# Side-chain swaps in a nanobody against a clostridial immunity protein

A tryptophan, set in a helix among aliphatic and charged neighbours, is the most distinctive residue of the surface examined here. The target is an Immunity protein 63 domain-containing protein from Clostridia, possibly a single domain of it, and the binder is a 121-residue nanobody. All structures and binding outcomes are computed predictions, and none comes from an experiment.

Target sequence: MISFKQNEYNKILNEINKKLSTCGYTIDDLFFHHLHFDIKFTDPFGVYIAIEKQSYIVYYLNIHGVENKETFSTREELIFQIIWDGVVNYTLQTYKNNYRKAALDLLRKIDINYYNRIVSRKSLSL

Starting nanobody: QVQLQESGGGLVQAGGSLRLSCAASGRTLFRYGTGWFRQAPGKEREFVAAIIGIGSYTNYADSVKGRFTISRDNAKNTVYLQMNSLKPEDTAVYYCAADEYQLGGGNYDYWGQGTQVTVSS

Computed backbone of the complex, before any changes:
Amino acid sequence: MISFKQNEYNKILNEINKKLSTCGYTIDDLFFHHLHFDIKFTDPFGVYIAIEKQSYIVYYLNIHGVENKETFSTREELIFQIIWDGVVNYTLQTYKNNYRKAALDLLRKIDINYYNRIVSRKSLSL
Amino acid sequence: QVQLQESGGGLVQAGGSLRLSCAASGRTLFRYGTGWFRQAPGKEREFVAAIIGIGSYTNYADSVKGRFTISRDNAKNTVYLQMNSLKPEDTAVYYCAADEYQLGGGNYDYWGQGTQVTVSS
């Protein structure tokens, strides 16, 4: 029997990878295999998704331990942020200074609503 | 949602150094693109430096490359600008800015109030 937490982690991973499948990527591709679940912190460069008291928490590690954490109230906000973080991480490492267009192009292919959310925020900031 | 406060400005002789700090409250800067901009009297605000992404990618204006260094201390939720070999043309109000979507460039969502840097001959 899969634990409640493990079943929820599988749902998050499957939802993210379903969105990425249109582009032929997995979330591991975008994070170079540094995205993990639960709090067994074995990867000093890891990003860890955890569930605690109906909240979604993301832990960011470096070689000195937990560098930072962030809490999300809904699965939908977690998924949006993880996909965007993954897109930025991948395109920054691939394109360096010219990553912006690649990131927006990739996000548009993954989910047009996510793309629109980001570009409308940038337009409103003008 | 995030508030930014610059500090560390002041008067310095040409050739000297200053370190600016940008302390954030509200949200962690780790997932924000954070940048420094400056505005001299009578001129448009210009980009100075940015630090972007979970891998801490850095980008600099050509006028400051080799002299200025941007860095981030996530434990203190603070971004720094180390300014070396300062010139009178570096005189400006320096602004810290944060971009929630990590795109960089000129469209930042949150801005500090600025800190004055004056470089004298």

Numbering runs sequentially along each chain, with no antibody scheme. Every swap is in the binder, and each candidate is built from the running best and compared with it. The starting design, which is the first running best, has no reliable pose on the target, so its contacts cannot be assigned.

## T28H and L103F

T28H places an imidazole in CDR1, and L103F replaces an aliphatic side chain in CDR3 with an aromatic one. With both introduced, the predicted affinity for the target holds roughly steady. The added rings bring no defined pose, and neither swap is kept.

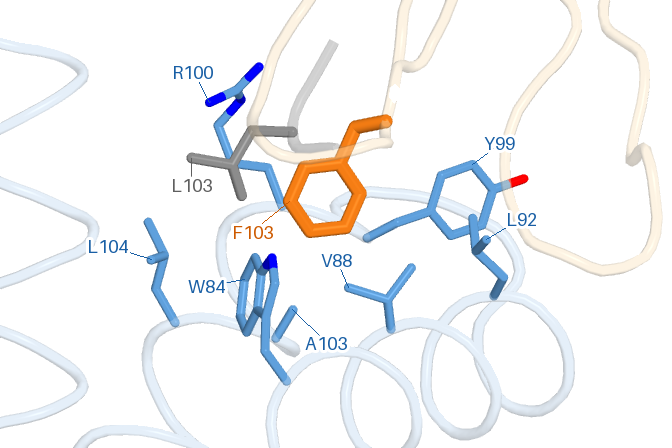
L103F near target W84, V88, L92 and Y99, with the old side chain in gray, the new one in orange and target residues in blue. The close-ups each come from a single predicted structure, whose polar contacts are dashed; the discussion ignores those that don't recur across predictions.

## R31Y

R31Y exchanges a flexible, positively charged side chain in CDR1 for a neutral ring. The predicted interface is worse than that of the running best. The charge may matter, but there is no dependable pose to show why. The arginine stays.

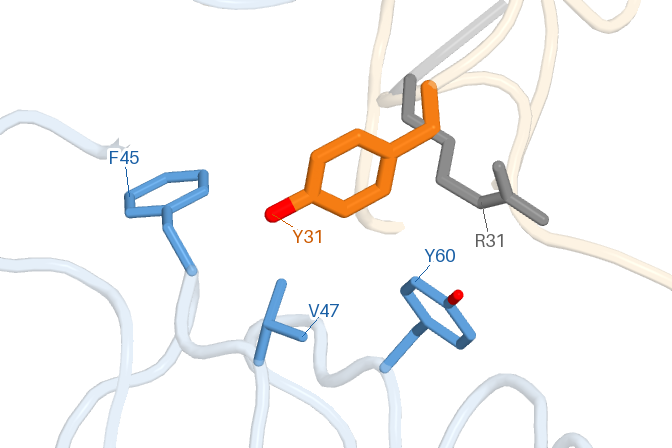
R31Y near target F45, V47 and Y60, with the old binder laid onto the new pose.

## G53Y and I54E

In CDR2, G53Y adds a large ring where there is no side chain, and I54E turns a hydrophobic neighbour into an acid. The modelled binder appears to hold the target less tightly. Its placement remains uncertain, and the loss cannot be assigned to either swap. Both are dropped.

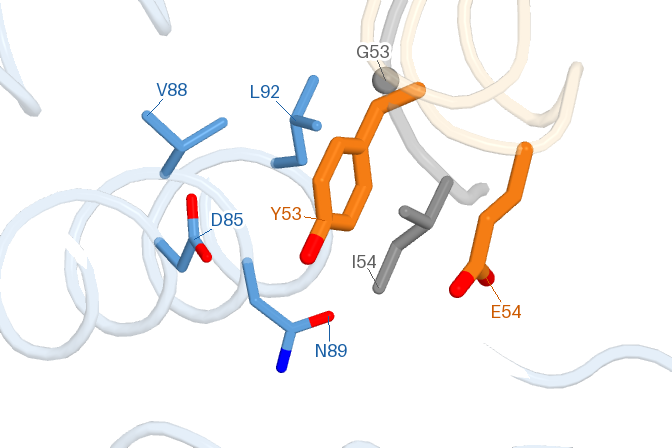
G53Y and I54E near target D85, V88, N89 and L92, with the old binder laid onto the new pose.

## T28S and I54L

These swaps are conservative: T28S removes a methyl group in CDR1, and I54L moves a branch point in CDR2. All told, the variant is predicted to bind about as strongly as the running best. It still lacks a settled pose and is not retained.

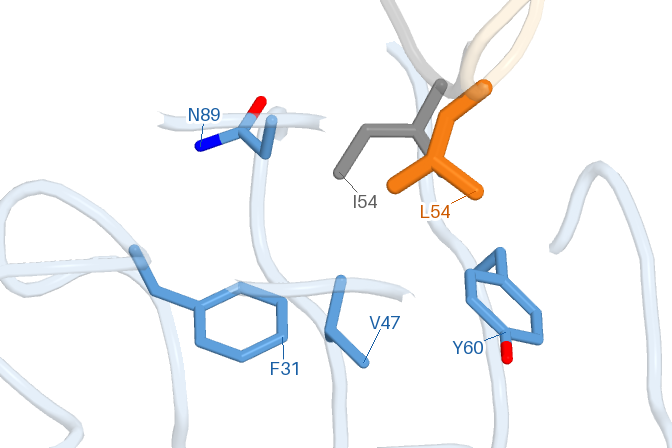
I54L near target F31, V47, Y60 and N89.

## Q102P and G105P

Q102P and G105P put two prolines into CDR3, restricting its backbone and removing two amide hydrogens. The computed affinity stays about level. Any stiffening of the loop fails to define a binding position, and neither proline is carried forward.

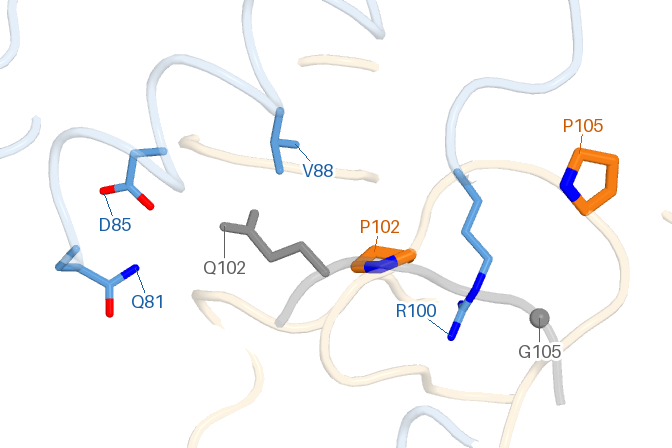
Q102P and G105P near target Q81, D85, V88 and R100.

## F30W and L103Q

F30W enlarges an aromatic side chain in CDR1, while L103Q makes a hydrophobic CDR3 position polar. This candidate's modelled interface compares unfavourably with that of the running best. No trustworthy contacts are available to explain the decline, and the pair is discarded.

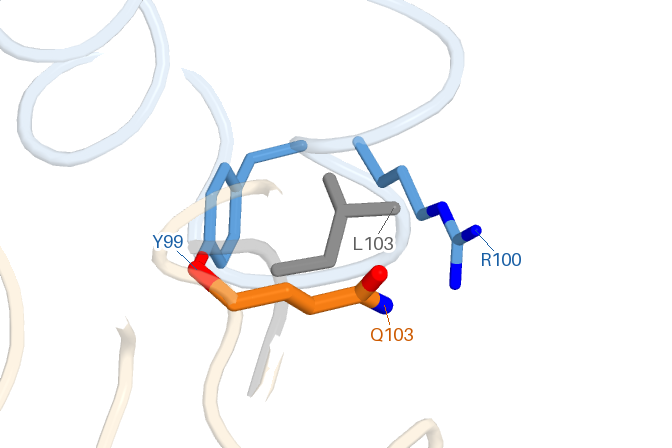
L103Q near target Y99 and R100, with the old binder laid onto the new pose.

## R27N and L103D

R27N removes a positive charge from CDR1, and L103D adds a negative one to CDR3. In the prediction, the binder appears to hold the target about as tightly as before. The pose is again unresolved, so this says little about what either position prefers. The running best is unchanged.

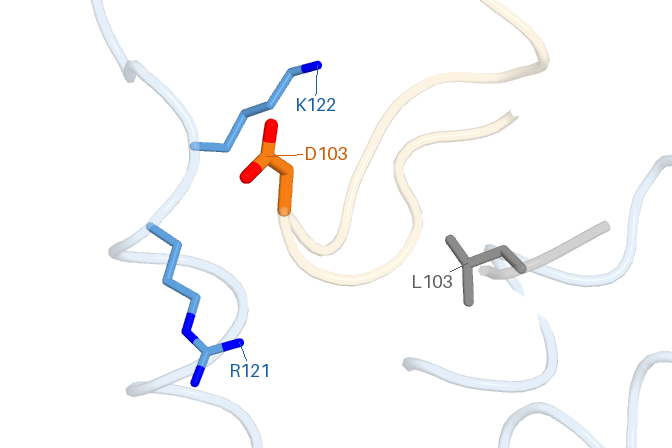
L103D near target R121 and K122, with the old binder laid onto the new pose.

## G53D

G53D gives the CDR2 glycine a short acidic side chain. The variant is expected to bind more weakly and is rejected. It has no reliable pose, but both substitutions of this glycine so far accompany a loss, which suggests a need for its small size or backbone freedom.

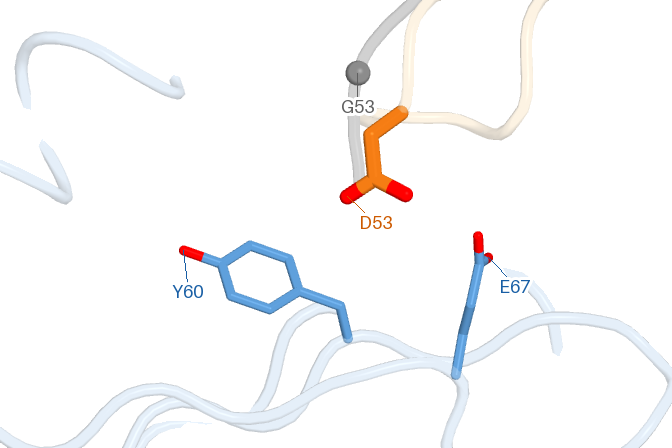
G53D near target Y60 and E67, with the old binder laid onto the new pose.

## I54R and E100F

I54R brings a positive charge into CDR2, and E100F trades a CDR3 acid for a hydrophobic ring. With these swaps introduced, the predicted affinity falls. Either could be responsible, and the uncertain pose does not distinguish them. Neither is kept.

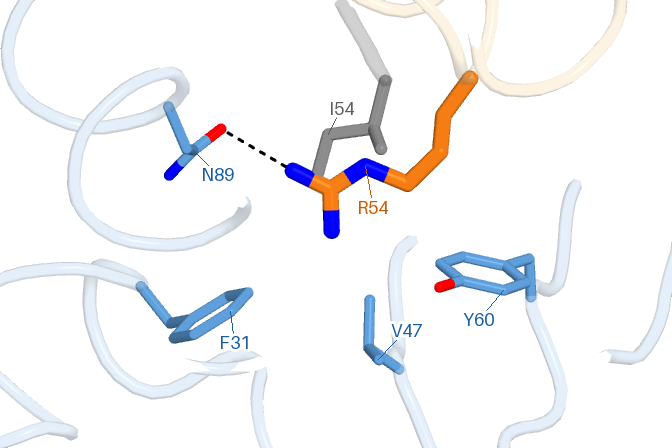
I54R near target F31, V47, Y60 and N89.

## I54L and N107I

I54L in CDR2 is now paired with N107I, which replaces a CDR3 amide with a branched hydrocarbon. The computed interface is about equal to that of the running best, with no firm placement on the target. Leucine at binder position 54 has now appeared in two neutral candidates, and this one is also set aside.

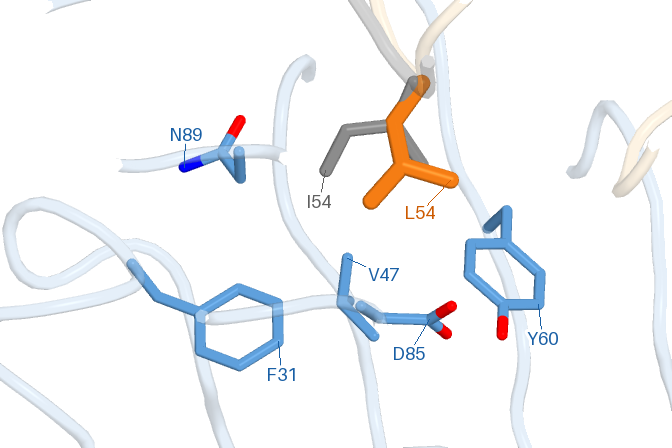
I54L near target F31, V47, Y60, D85 and N89.

## D99Y

D99Y replaces a small acid near the start of CDR3 with a bulky aromatic residue. The binder is predicted to attach less tightly. Lost charge and added bulk are both possible causes, and no credible pose separates them. The aspartate remains.

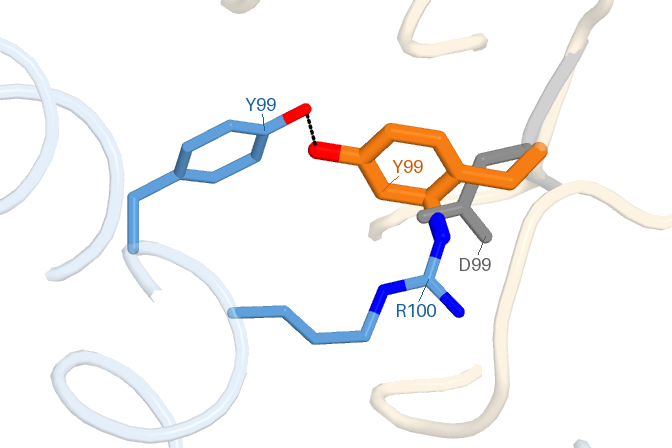
D99Y near target Y99 and R100, with the old binder laid onto the new pose.

## I54Y

I54Y replaces the CDR2 isoleucine, which has no assignable contacts, with a ring bearing a hydroxyl group. All told, the variant is predicted to bind more strongly, and it becomes the running best.

The binder now has a defined pose. Its Y54 rests against target F31, V47, Y60, D85 and N89, and forms a hydrogen bond with N89. This patch joins strand and helix residues and mixes hydrophobic with polar groups. Tyrosine probably suits it by offering both a broad face and a polar tip, a combination that isoleucine, leucine and glutamate lack and that flexible, charged arginine would imitate poorly.

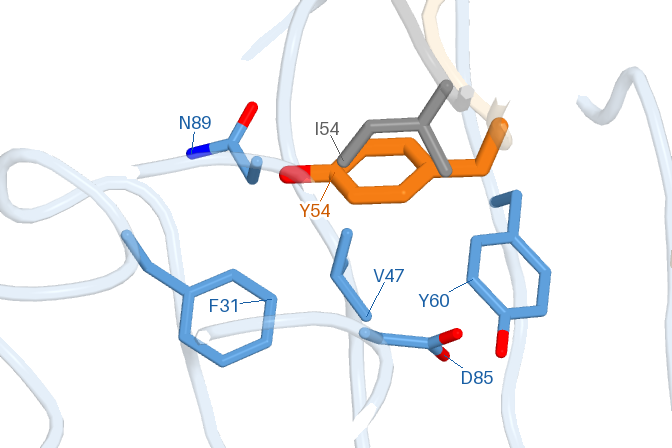
I54Y near target F31, V47, Y60, D85 and N89.

## N59Q and N107D

N59Q lengthens a CDR2 amide that has no consistent contact with the target. N107D puts a charge on a CDR3 residue that only grazes target R100. With the pair introduced, the predicted affinity rises, and both swaps join I54Y in the running best.

Binder Q59 brushes target K96, N97 and Y99, while the backbone of binder D107 forms a hydrogen bond with target K122. Elsewhere, binder R31 comes to lie against target E70. An added acid may be favourable near target R100, R121 and K122, although D107 makes no salt bridge. The contribution of each swap is unresolved.

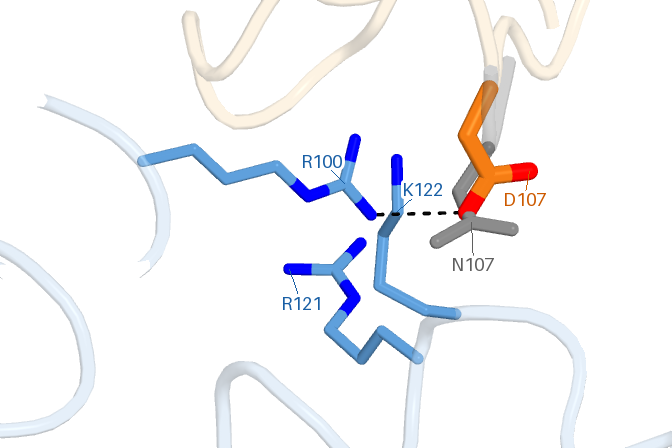
N107D near target R100, R121 and K122.

## F30Q and Y101N

This candidate replaces two aromatic residues with amides. In CDR1, F30Q removes a ring that lies against target Y60 and N68. In CDR3, Y101N removes one that contacts target I118, R121 and K122; that tyrosine also hydrogen-bonds to R121 and, through its backbone, to target W84.

The predicted interface is far worse than that of the running best, and the defined pose disappears. The rings probably anchor separate parts of the site with a surface that amides cannot supply, though their individual importance is not established. Both original residues stay.

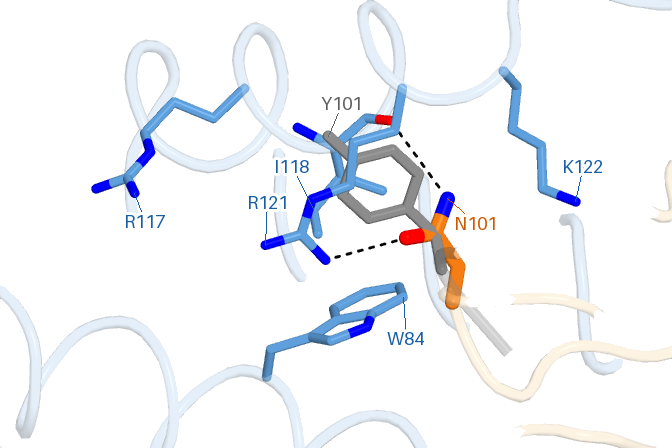
Y101N near target W84, R117, I118, R121 and K122.

## I52V and G105D

I52V shortens a CDR2 side chain that contacts target L92 and Y99. G105D adds an acid at a CDR3 position with no persistent target contact. The modelled binder appears to hold the target far more tightly, and this candidate becomes the running best.

Binder V52 retains only the contact with L92. Binder D105 settles against target Y99 and R100 and hydrogen-bonds to the backbone of both, while its own backbone also bonds to R100. These target residues lie at the start of a helix, where exposed backbone amides are natural partners for a short carboxylate.

The rest of CDR3 rearranges. Binder D99 gains a salt bridge with target R100, and binder Y101 gains contact with target R100 and L104. Binder Q102 and L103 lose their backbone hydrogen bonds to target Y99, and L103 leaves target W84. The new network makes D105 a plausible source of the gain, but the smaller valine may help the loops settle, and neither swap is tested alone.

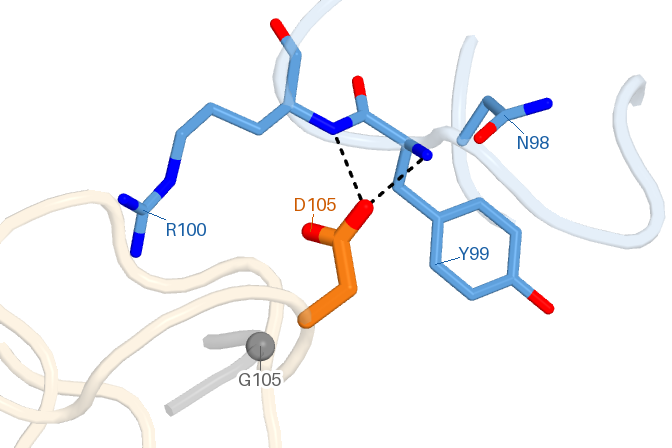
G105D near target N98, Y99 and R100.

## G53A

G53A adds one methyl group to a CDR2 residue that lightly touches target V88 and L92. The variant is predicted to bind far more weakly and loses its defined pose, so the glycine stays.

Alanine, aspartate and tyrosine at this position all accompany losses, the last in a double swap. The likely explanation is that the loop passes too close to the target helix to admit a side chain, or needs a backbone shape that favours glycine.

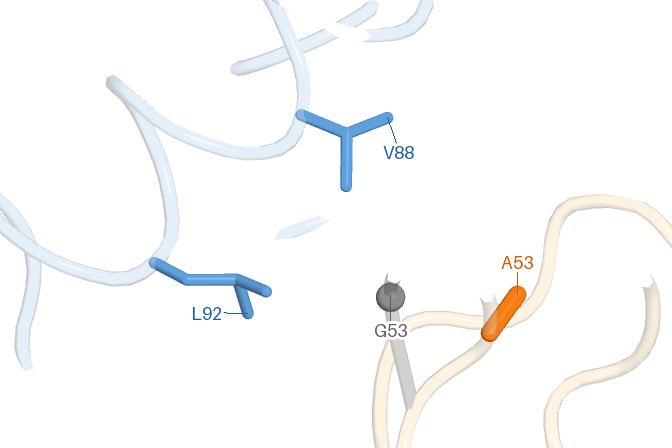
G53A near target V88 and L92.

## F30Q and Y54N

F30Q again removes the CDR1 ring from target Y60 and N68. Y54N shrinks the CDR2 residue that contacts target F31, V47, Y60, D85 and N89 and hydrogen-bonds to N89. With both introduced, the computed affinity falls steeply, and the candidate is rejected.

Binder Q30 contacts target N68 and E70, forming hydrogen bonds with both and with the backbone of target K69. Binder N54 reaches only target Y60. Elsewhere, binder N74 and Q102 lose their hydrogen bonds to target E67 and W84, respectively, and binder L103 loses contact with target T91. The new polar bonds apparently cannot replace the aromatic packing, although the loss cannot be divided between the swaps.

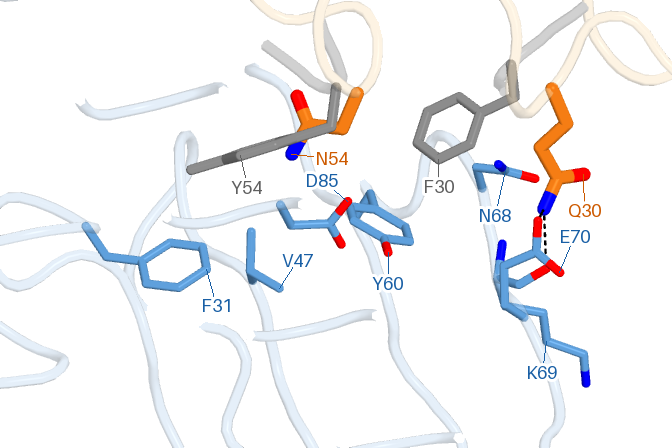
Y54N and F30Q near target F31, V47, Y60, N68, K69, E70 and D85.

## The overall best design

The best design carries I52V, I54Y, N59Q, G105D and N107D. It is predicted to bind far better than the starting nanobody, and its modelled interface is well defined.

Final sequence: QVQLQESGGGLVQAGGSLRLSCAASGRTLFRYGTGWFRQAPGKEREFVAAIVGYGSYTQYADSVKGRFTISRDNAKNTVYLQMNSLKPEDTAVYYCAADEYQLGDGDYDYWGQGTQVTVSS

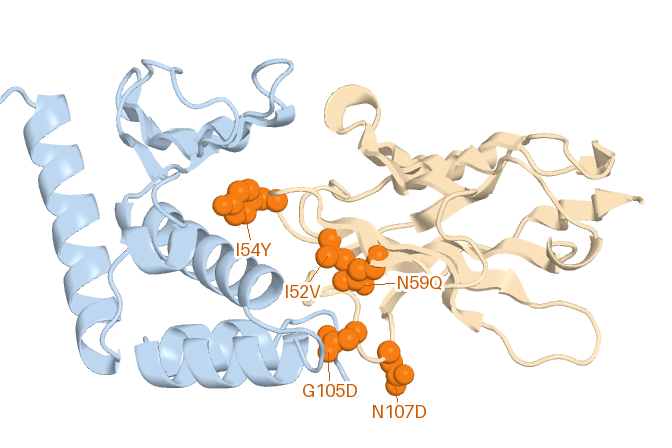
The whole final complex, with the target in pale blue, the binder in pale orange and the side chains that differ from the start as orange spheres.

## What the predictions favour against this target

Around target Y60, the predictions favour aromatic side chains. Tyrosine at binder position 54 has the most direct support, covering target F31, V47 and Y60 while bonding to N89, and binder F30 adds a second ring against target Y60 and N68. Binder R31 supplies the positive charge for salt bridges with target E70 and D85. Nearby, binder S56 and framework N74 hydrogen-bond to target E67.

Along the helix bearing target W84, the model favours a close, largely hydrophobic fit. Binder V52, Y57 and L103 converge on target L92, with L103 also covering target V88 and T91, and binder position 53 needs glycine. Binder Q102 and Y57 add hydrogen bonds to target W84 and Q93, respectively.

The basic part of the site is best matched by acids in CDR3. Binder D99 pairs with target R100, binder E100 pairs with target R121, and binder D105 engages the backbone of target Y99 and R100. Binder Y101 provides a ring against target R100, L104 and I118.

The predictions argue against any side chain at binder position 53 and against replacing binder R31 or D99 with tyrosine. They also disfavour trading the rings at binder positions 30, 54 and 101 for amides, although that evidence comes from paired swaps.